# Tuning a minibinder against an endonuclease domain-containing protein

The target is an endonuclease domain-containing protein from Caulobacteraceae, possibly a single domain of it.

Target sequence: MRKALTPPEGRLWAVLKRLRAEGFHFRRQAPFRGYFLDFVCHSRRLVIEVDGRMHEHRLEHDRIRDEVLAREGYRTIRIPNEAIRDNFEGVMVQIRTALGFDPTRLGCADPPSP

Starting binder: QYFLDEDDYYDAEDFAEDVYYALKFGDSDVVKYRRKYFPEKKAKKVLKKFYYENKHKYKTEEELLEKAIEFAQ

Folding the sequences together gives this model.
């Protein structure tokens, strides 16, 4: 829900906001092309979505959103609620590994000139 | 406007970043034009000013953000 954090989202956000001191400015419930992203670090082009147990019909909408984000150079990682509850240490390793990747330094071609 | 003084609260820098990227990656022709010619530093300065002048007018950060996007379009 865009206006309030679920308990798993709140637990994750408490740690993500502290990463700002390390230079990773995370935003929550951030608007992006008609979507609202659970968490995003724009400088690293990393989106984190905390997935509840959703019905399958939402998978198509998620795929379209991910394609739009990927076209703009963003990577999306999806973290199940139970992982936040049961393996938070592993979740943070995954996130920090993703933050260490800089998509603008390796293998990126120059964008087309205007 | 230190983030540390207002734990868990939306500050002017958070606001400016959310609005800037919402506008930068928008679909409209106006937004695509602004995306090319609207420098991030100037945009965020204007958005932070908007935040300070208007934050008291709305109940939620979400409402303030929606109004800023309308204002900038």
């Amino acid at each position: 829900m865009r206006k309030a954090l679920t308990p798993p989202e709140g637990r994750l956000w408490a740690v993500l906001k502290r990463l700002r001191a390390e230079g990773f400015h995370f935003r929550r419930q951030a608007p992006f092309r008609g979507y609202f992203l659970d968490f995003v670090c724009h400088s690293r082009r990393l989106v984190i979505e905390v997935d509840g147990r959703m019905h399958e019909h939402r998978l198509e909408h998620d795929r379209i959103r991910d394609e739009v984000l990927a076209r703009e150079g963003y990577r999306t990682i999806r973290i199940p609620n139970e992982a936040i509850r049961d393996n938070f240490e592993g979740v943070m390793v995954q996130i920090r590994t993703a933050l260490g990747f800089d998509p603008t330094r390796l293998g990126c071609a120059d964008p087309p000139s205007p | 406007q230190y983030f540390l003084d207002e734990d868990d609260y939306y500050d002017a820098e958070d606001f400016a970043e959310d609005v800037y990227y919402a506008l930068k990656f928008g679909d409209s022709d106006v937004v695509k034009y602004r995306r090319k010619y609207f420098p991030e530093k100037k945009a965020k300065k204007v958005l932070k000013k908007f935040y300070y002048e208007n934050k008291h007018k709305y109940k939620t950060e979400e409402e303030l953000l929606e109004k800023a996007i309308e204002f900038a379009q």

Every structure and outcome here is a computed prediction, and none has been tested in the lab.

## 1. What does D18V/Y21T/E62W/L65I do?

It ranks lower than the starting design. Originally, binder Asp18 forms a salt bridge with target Arg27, while binder Tyr21 and Leu65 rest on the target's His42 and Pro31. The variant has no reliable placement on the target. Valine cannot keep the salt bridge, and both valine and threonine suit helices poorly, but the effects of the four swaps cannot be separated.

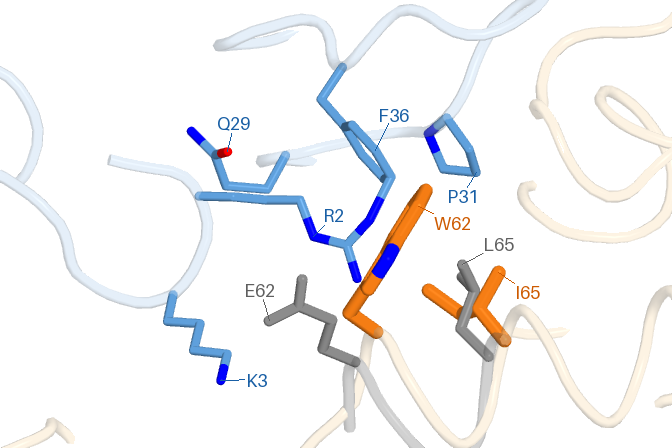
E62W and L65I near target Arg2 and Pro31, with old side chains in gray, new ones in orange and target residues in blue. The close-ups each come from a single predicted structure, whose polar contacts are dashed; the text counts only contacts that most of the models share.

## 2. How does D11N/A22M/K36V/E62D fare?

This set scores below the starting design. Binder Asp11 pairs with target Arg20, and the small Ala22 sits against target Pro31. Asparagine removes the charge from that pair and methionine adds bulk. Either might explain why the variant finds no dependable pose.

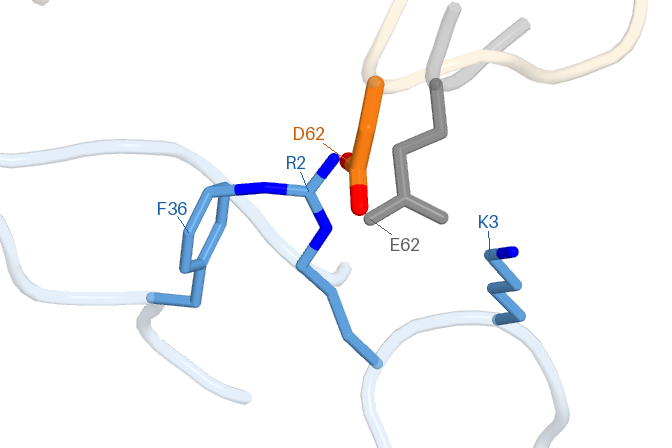
E62D beside target Arg2, Lys3 and Phe36.

## 3. What happens with D14L?

The calculation disfavors it. Asp14, on the binder's first helix, forms salt bridges with the target's Arg20 and Arg27 and a hydrogen bond with its His25. Leucine is similar in size, but its side chain can make none of these bonds, and the pose becomes uncertain. This spot probably needs polar chemistry.

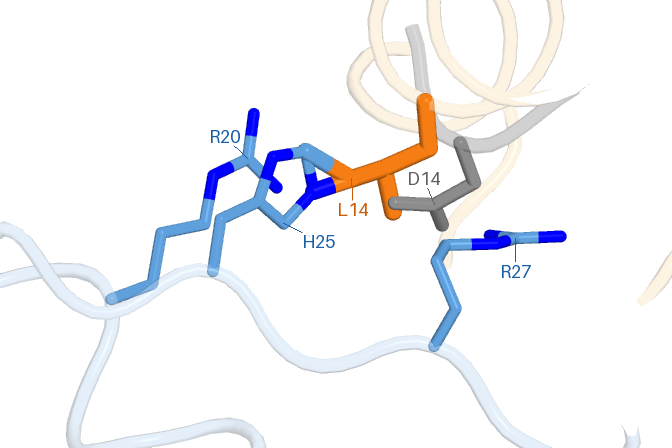
D14L among target Arg20, His25 and Arg27.

## 4. Does F25R/K36D change the ranking?

It ranks about level with the starting design, which stays the running best. Binder Phe25 lies against the target's Phe32, Arg33, Glu72 and Tyr74. In a shifted pose, its arginine replacement touches only Arg33, a like charge, and binder Asp27 loses its salt bridge to that residue. Binder position 36 has no lasting contact either way. The contacts do not explain why these losses cost so little.

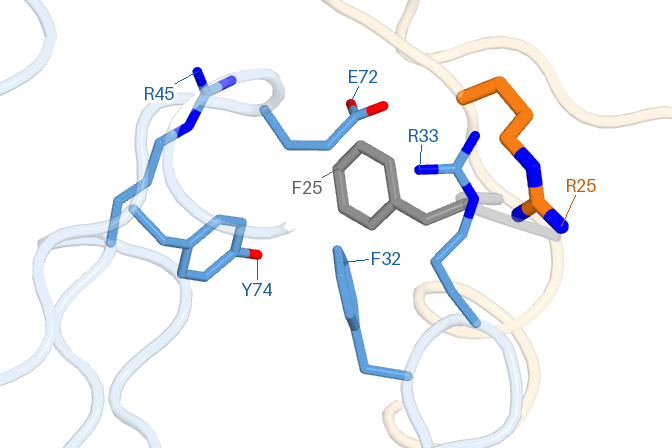
F25R with target Phe32, Arg33, Glu72 and Tyr74.

## 5. What comes of D8E/Y9D/A22E/D27N?

It scores above the starting design and becomes the running best. Where binder Ala22 simply touched target Pro31, Glu22 also packs against target Phe32 and hydrogen-bonds to the backbone of Phe32 and Arg33. A carboxylate is well suited to accepting such bonds from backbone amides.

The pose shifts, and there are losses too. Binder position 8 lets go of target Trp13 and Lys17, and position 27 gives up its salt bridge to target Arg33. The new Asp9 only grazes target Lys17 and Arg20. Glu22 is a plausible source of the gain, though it is not tested alone here.

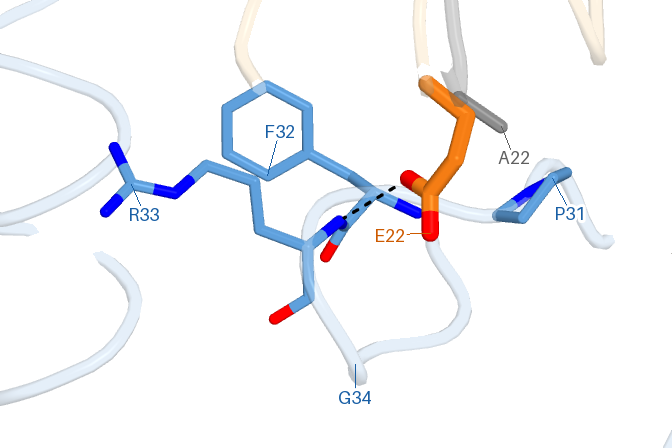
A22E next to target Pro31, Phe32 and Arg33.

## 6. Where does D14E/Y21R land?

It lands far below the running best. Binder Asp14 now bonds to target Arg20 and His25 and leans on Arg27, while binder Tyr21 covers target His42. The variant cannot be placed with confidence. Glutamate keeps the charge but may reach too far, and arginine at 21 brings a positive charge toward an arginine-rich surface. Either could be responsible.

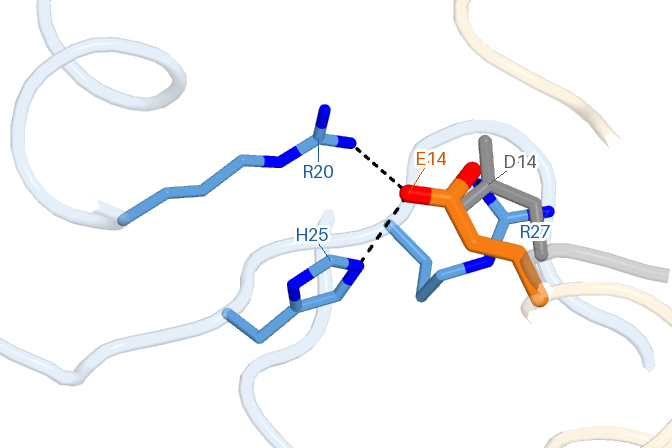
D14E with target Arg20, His25 and Arg27.

## 7. What about D14Q on its own?

Predicted binding is weaker. Glutamine can still form hydrogen bonds, but it is longer than aspartate and has no charge to pair with target Arg20. No clear pose emerges. Together with D14L, this suggests that polarity alone is not enough at binder position 14.

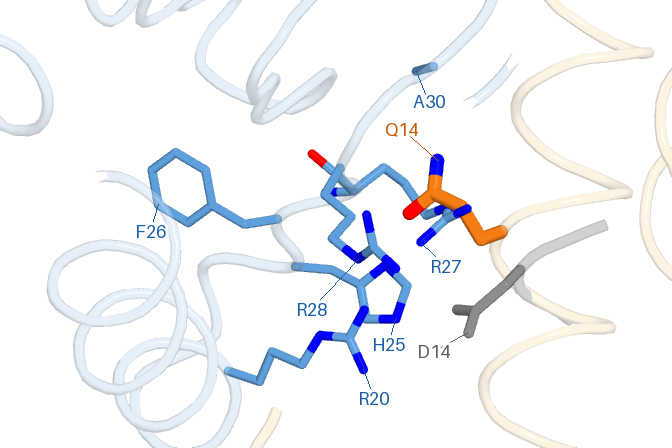
D14Q near target Arg20, His25 and Arg27.

## 8. How does E17I/D18Q/N27Q/E62V compare?

It ranks far lower than the running best. Binder Glu17 hydrogen-bonds to target His25, and its neighbor Asp18 pairs with target Arg27. The swaps neutralize both, along with the peripheral Glu62, and leave the binding mode unresolved. Losing so much negative charge against a basic surface is a likely cause.

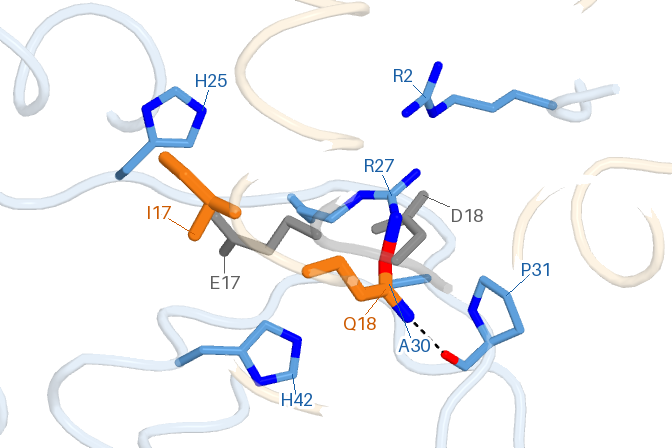
D18Q and E17I with target His25, Arg27, Pro31 and His42.

## 9. What is the effect of D18P?

The calculation strongly disfavors it. Binder Asp18 contributes a salt bridge to target Arg27 and packing against Pro31, and with proline the complex has no trustworthy pose. Proline removes the charge and also lacks the amide hydrogen a helix relies on, so the penalty may reflect both a lost bond and a distorted helix.

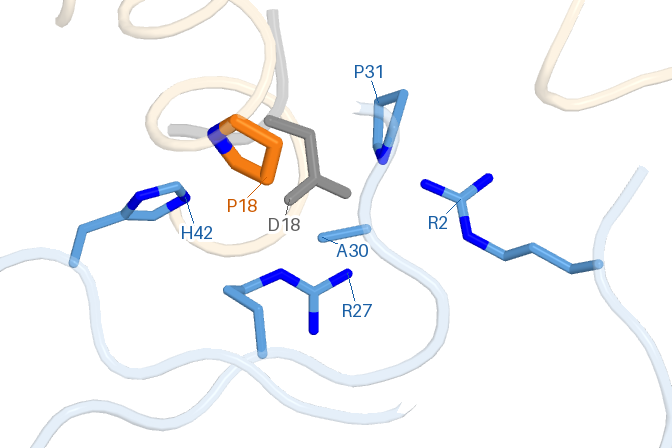
D18P near target Arg27, Ala30 and Pro31.

## 10. How does F3W/Y10L/Y21L/E62L score?

It scores far below the running best. The binder's aromatic residues Phe3, Tyr10 and Tyr21 lie on the target's Arg2, Arg27 and His42, respectively. Flat rings pack well against arginine and histidine, and the leucines at 10 and 21 offer no such face. That may be why the placement becomes doubtful, though the other swaps could contribute.

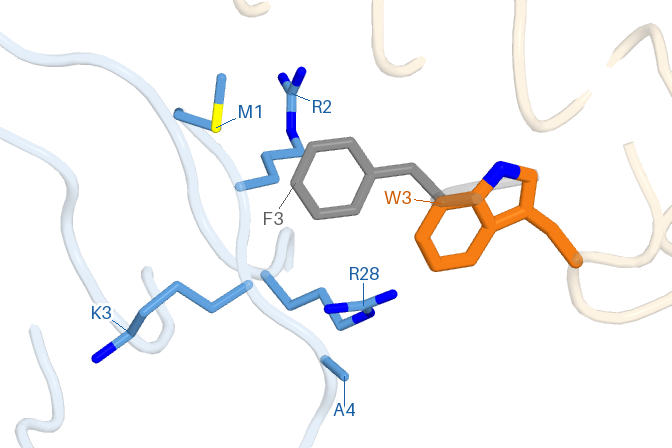
F3W beside target Met1, Arg2 and Arg28.

## 11. Does D7Y/E17Q make a difference?

The ranking hardly moves, and the swaps are not kept. Binder Asp7 has a salt bridge to target Arg28, whereas Tyr7 packs against the target's Arg2, Trp13 and Arg28 and hydrogen-bonds to its Arg27. Binder Gln17 preserves the hydrogen bond to target His25, so a charge seems dispensable there.

As the pose shifts, binder Asp14 gains a backbone hydrogen bond with target Arg27, and binder Glu62 pairs with target Arg2. A busier interface does not necessarily rank higher.

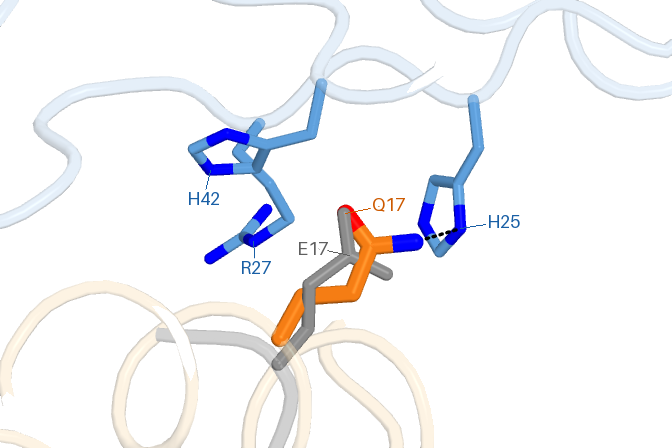
E17Q with target His25, Arg27 and His42.

## 12. What follows from F3S/E17R/Y21F/L65A?

Predicted binding is weaker, and the binder adopts a different pose. Its Arg17 rests on target Ser43, abandoning the His25, Arg27 and His42 contacts of glutamate. Binder Phe21 still covers target His42 and also reaches Tyr74. The smaller Ser3 and Ala65 lose their hold on target Arg2 and Pro31. Charge repulsion and lost packing may both play a part.

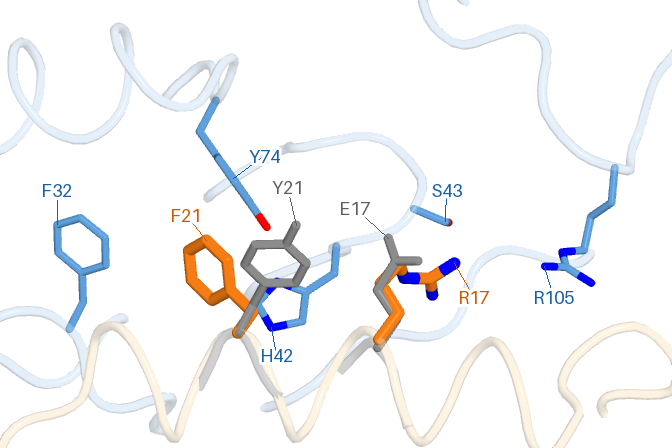
E17R and Y21F near target His42, Ser43 and Tyr74.

## 13. Where does F3Y/E6T/D14M/L65V rank?

It ranks far lower than the running best. Methionine at binder position 14 cannot reproduce the bonds from aspartate to target Arg20 and His25, and valine at 65 has less reach toward target Pro31. No convincing pose is found. The result fits the earlier single swaps at 14, without isolating that position.

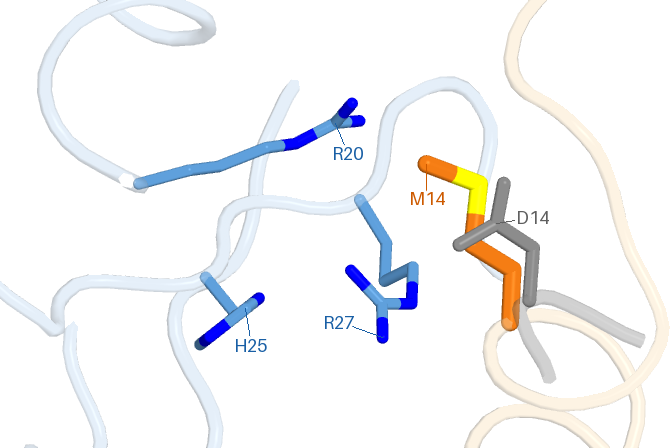
D14M among target Arg20, His25 and Arg27.

## 14. What does D9H/D18H do?

This pair is strongly disfavored by the calculation. Binder Asp9 only brushes target Lys17 and Arg20, while Asp18 holds the salt bridge to target Arg27. Histidine is bulkier and mostly neutral, so both swaps probably reduce the attraction to these basic residues. The variant's position on the target is uncertain.

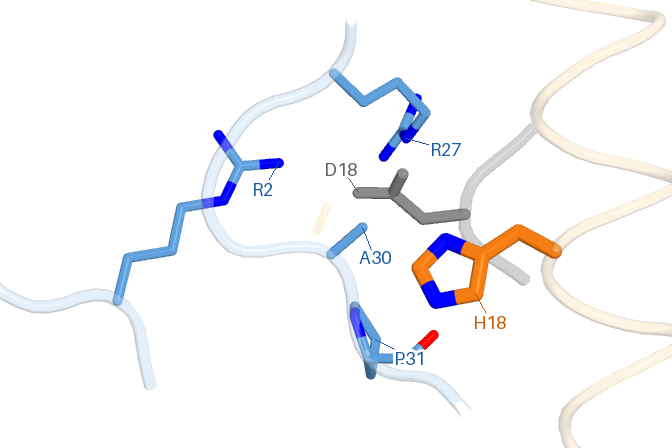
D18H with target Arg2, Arg27 and Pro31.

## 15. How does D5S/L47I fare?

It ranks higher and takes over as the running best. Neither binder position, 5 in a loop or 47 in the second helix, touches the target consistently before or after. Elsewhere, binder Tyr10 gains packing against target Arg2, and binder Asn27 settles onto target Arg33. The effect looks indirect, and the contacts do not reveal which swap produces it.

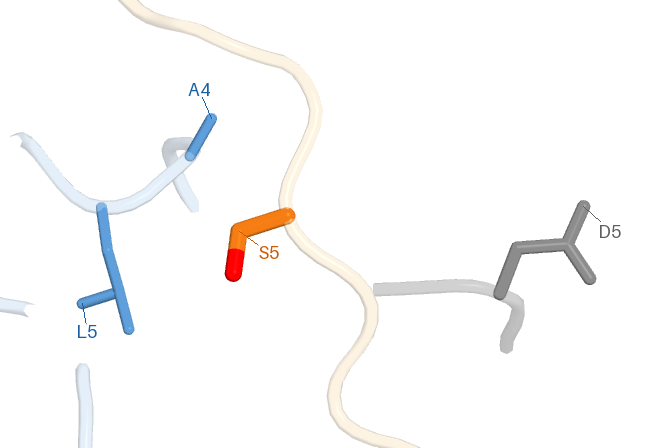
D5S near target Ala4 and Leu5.

## 16. What happens with D7N/E8Q/E17A/F25M?

Predicted binding is much weaker. Before the swaps, binder Glu17 packs against target Arg27 and His42, and binder Phe25 against target Phe32, Glu72 and Tyr74. The variant has no well-defined pose. Since earlier designs tolerate glutamine at 17 and arginine at 25, the cause may be the very short alanine or the combined loss of three acidic side chains.

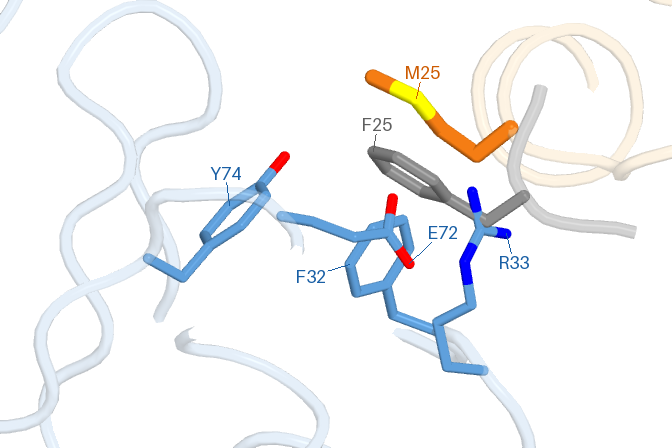
F25M with target Phe32, Arg33, Glu72 and Tyr74.

## 17. How does L4M/Y10A/D14N/E17F compare?

It scores far below the running best. Binder Tyr10, Asp14 and Glu17 all lie against target Arg27, and all change at once. Alanine removes the ring, asparagine keeps the shape of aspartate without its charge for target Arg20, and phenylalanine replaces an acid with a bulky hydrophobe. The pose is left in doubt, with no single swap clearly responsible.

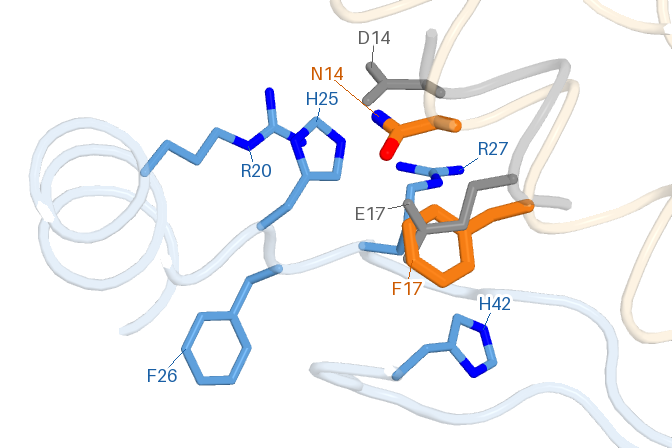
D14N and E17F near target Arg20, His25, Arg27 and His42.

## 18. What is the effect of R35D?

Predicted binding is much stronger, and this design becomes the running best. Binder position 35 makes no steady contact with the target as either residue, yet the pose shifts. The binder's Tyr21 and Glu22 gain backbone hydrogen bonds with target Arg33, and Glu22 also forms a salt bridge to it. In exchange, binder Tyr10 leaves target Arg2, Glu22 leaves Pro31, and Phe25 leaves Phe32.

This single swap clearly matters, but the mechanism is an inference. Reversing the charge may improve long-range attraction to the arginine-rich target, or it may reshape the binder's loop.

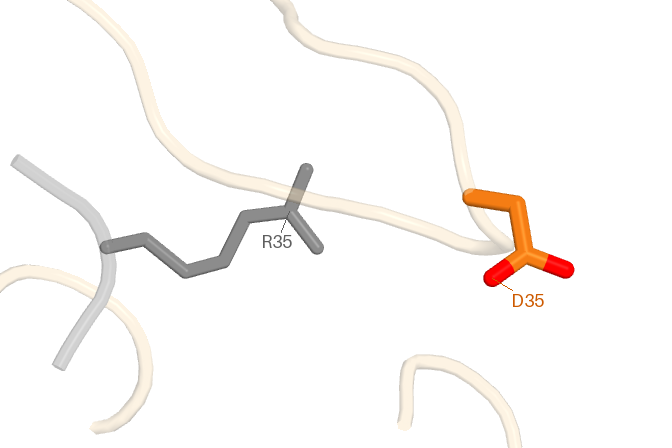
R35D on the binder, with no target residue close enough to be drawn.

## 19. What comes of E22D?

The swap ranks far lower than the running best. Binder Glu22 bonds to the backbone of target Phe32 and Arg33 and pairs with the Arg33 side chain. Asp22 instead pairs with target Arg27 and touches Pro31, in a different pose. The charge is unchanged, so the likely explanation is that aspartate is one carbon too short to hold the original arrangement.

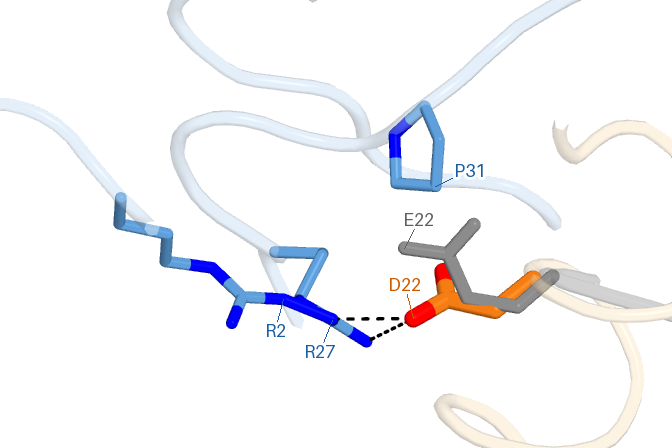
E22D near target Arg2, Arg27 and Pro31.

## The resulting design and what the target wants

The best design overall comes from trial 18 and carries D5S/D8E/Y9D/A22E/D27N/R35D/L47I. It ranks far higher than the starting design, and its interface is predicted with confidence.

Final binder: QYFLSEDEDYDAEDFAEDVYYELKFGNSDVVKYRDKYFPEKKAKKVIKKFYYENKHKYKTEEELLEKAIEFAQ

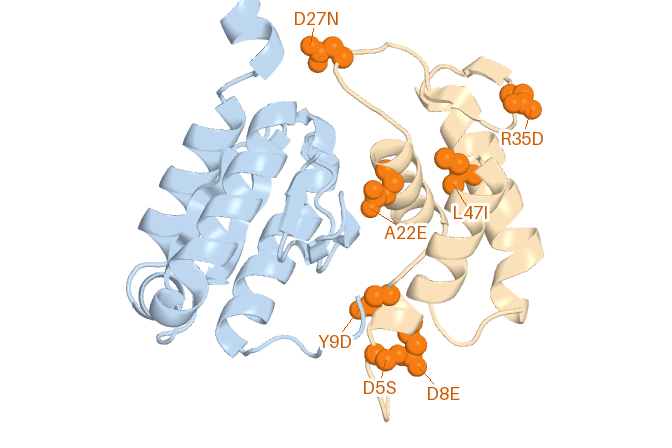
The whole final complex, with the target in pale blue, the binder in pale orange and side chains that differ from the start as orange spheres.

The predictions favor an acidic first helix laid against the target's arginines, with side chains of the appropriate length. Binder position 14 wants aspartate for target Arg20 and His25, position 18 wants aspartate for target Arg27, and position 22 wants glutamate for target Phe32 and Arg33. Single swaps support all three, though the only one at 18 is the disruptive proline. Position 17 packs against target His25 and Arg27, and appears to accept glutamine as well as glutamate.

Around this core, the favored design keeps binder Tyr10 on target Arg27, Tyr21 on His42, Phe25 on Arg33 and Leu65 on Pro31. The evidence for these is softer because they change only in combinations, and Phe25 can be replaced at little cost in one of them. The binder's loop after the first helix adds hydrogen bonds, from Lys24 to target Arg33 and from Gly26 and Asn27 to target Arg45. Away from the direct contacts, aspartate is strongly favored over arginine at binder position 35.

The calculations argue against neutralizing Asp14 or Asp18, shortening Glu22, putting proline in the interface helix, or stripping several acids at once. Even exchanging glutamate for aspartate can be costly here, and extra contacts alone do not guarantee stronger predicted binding.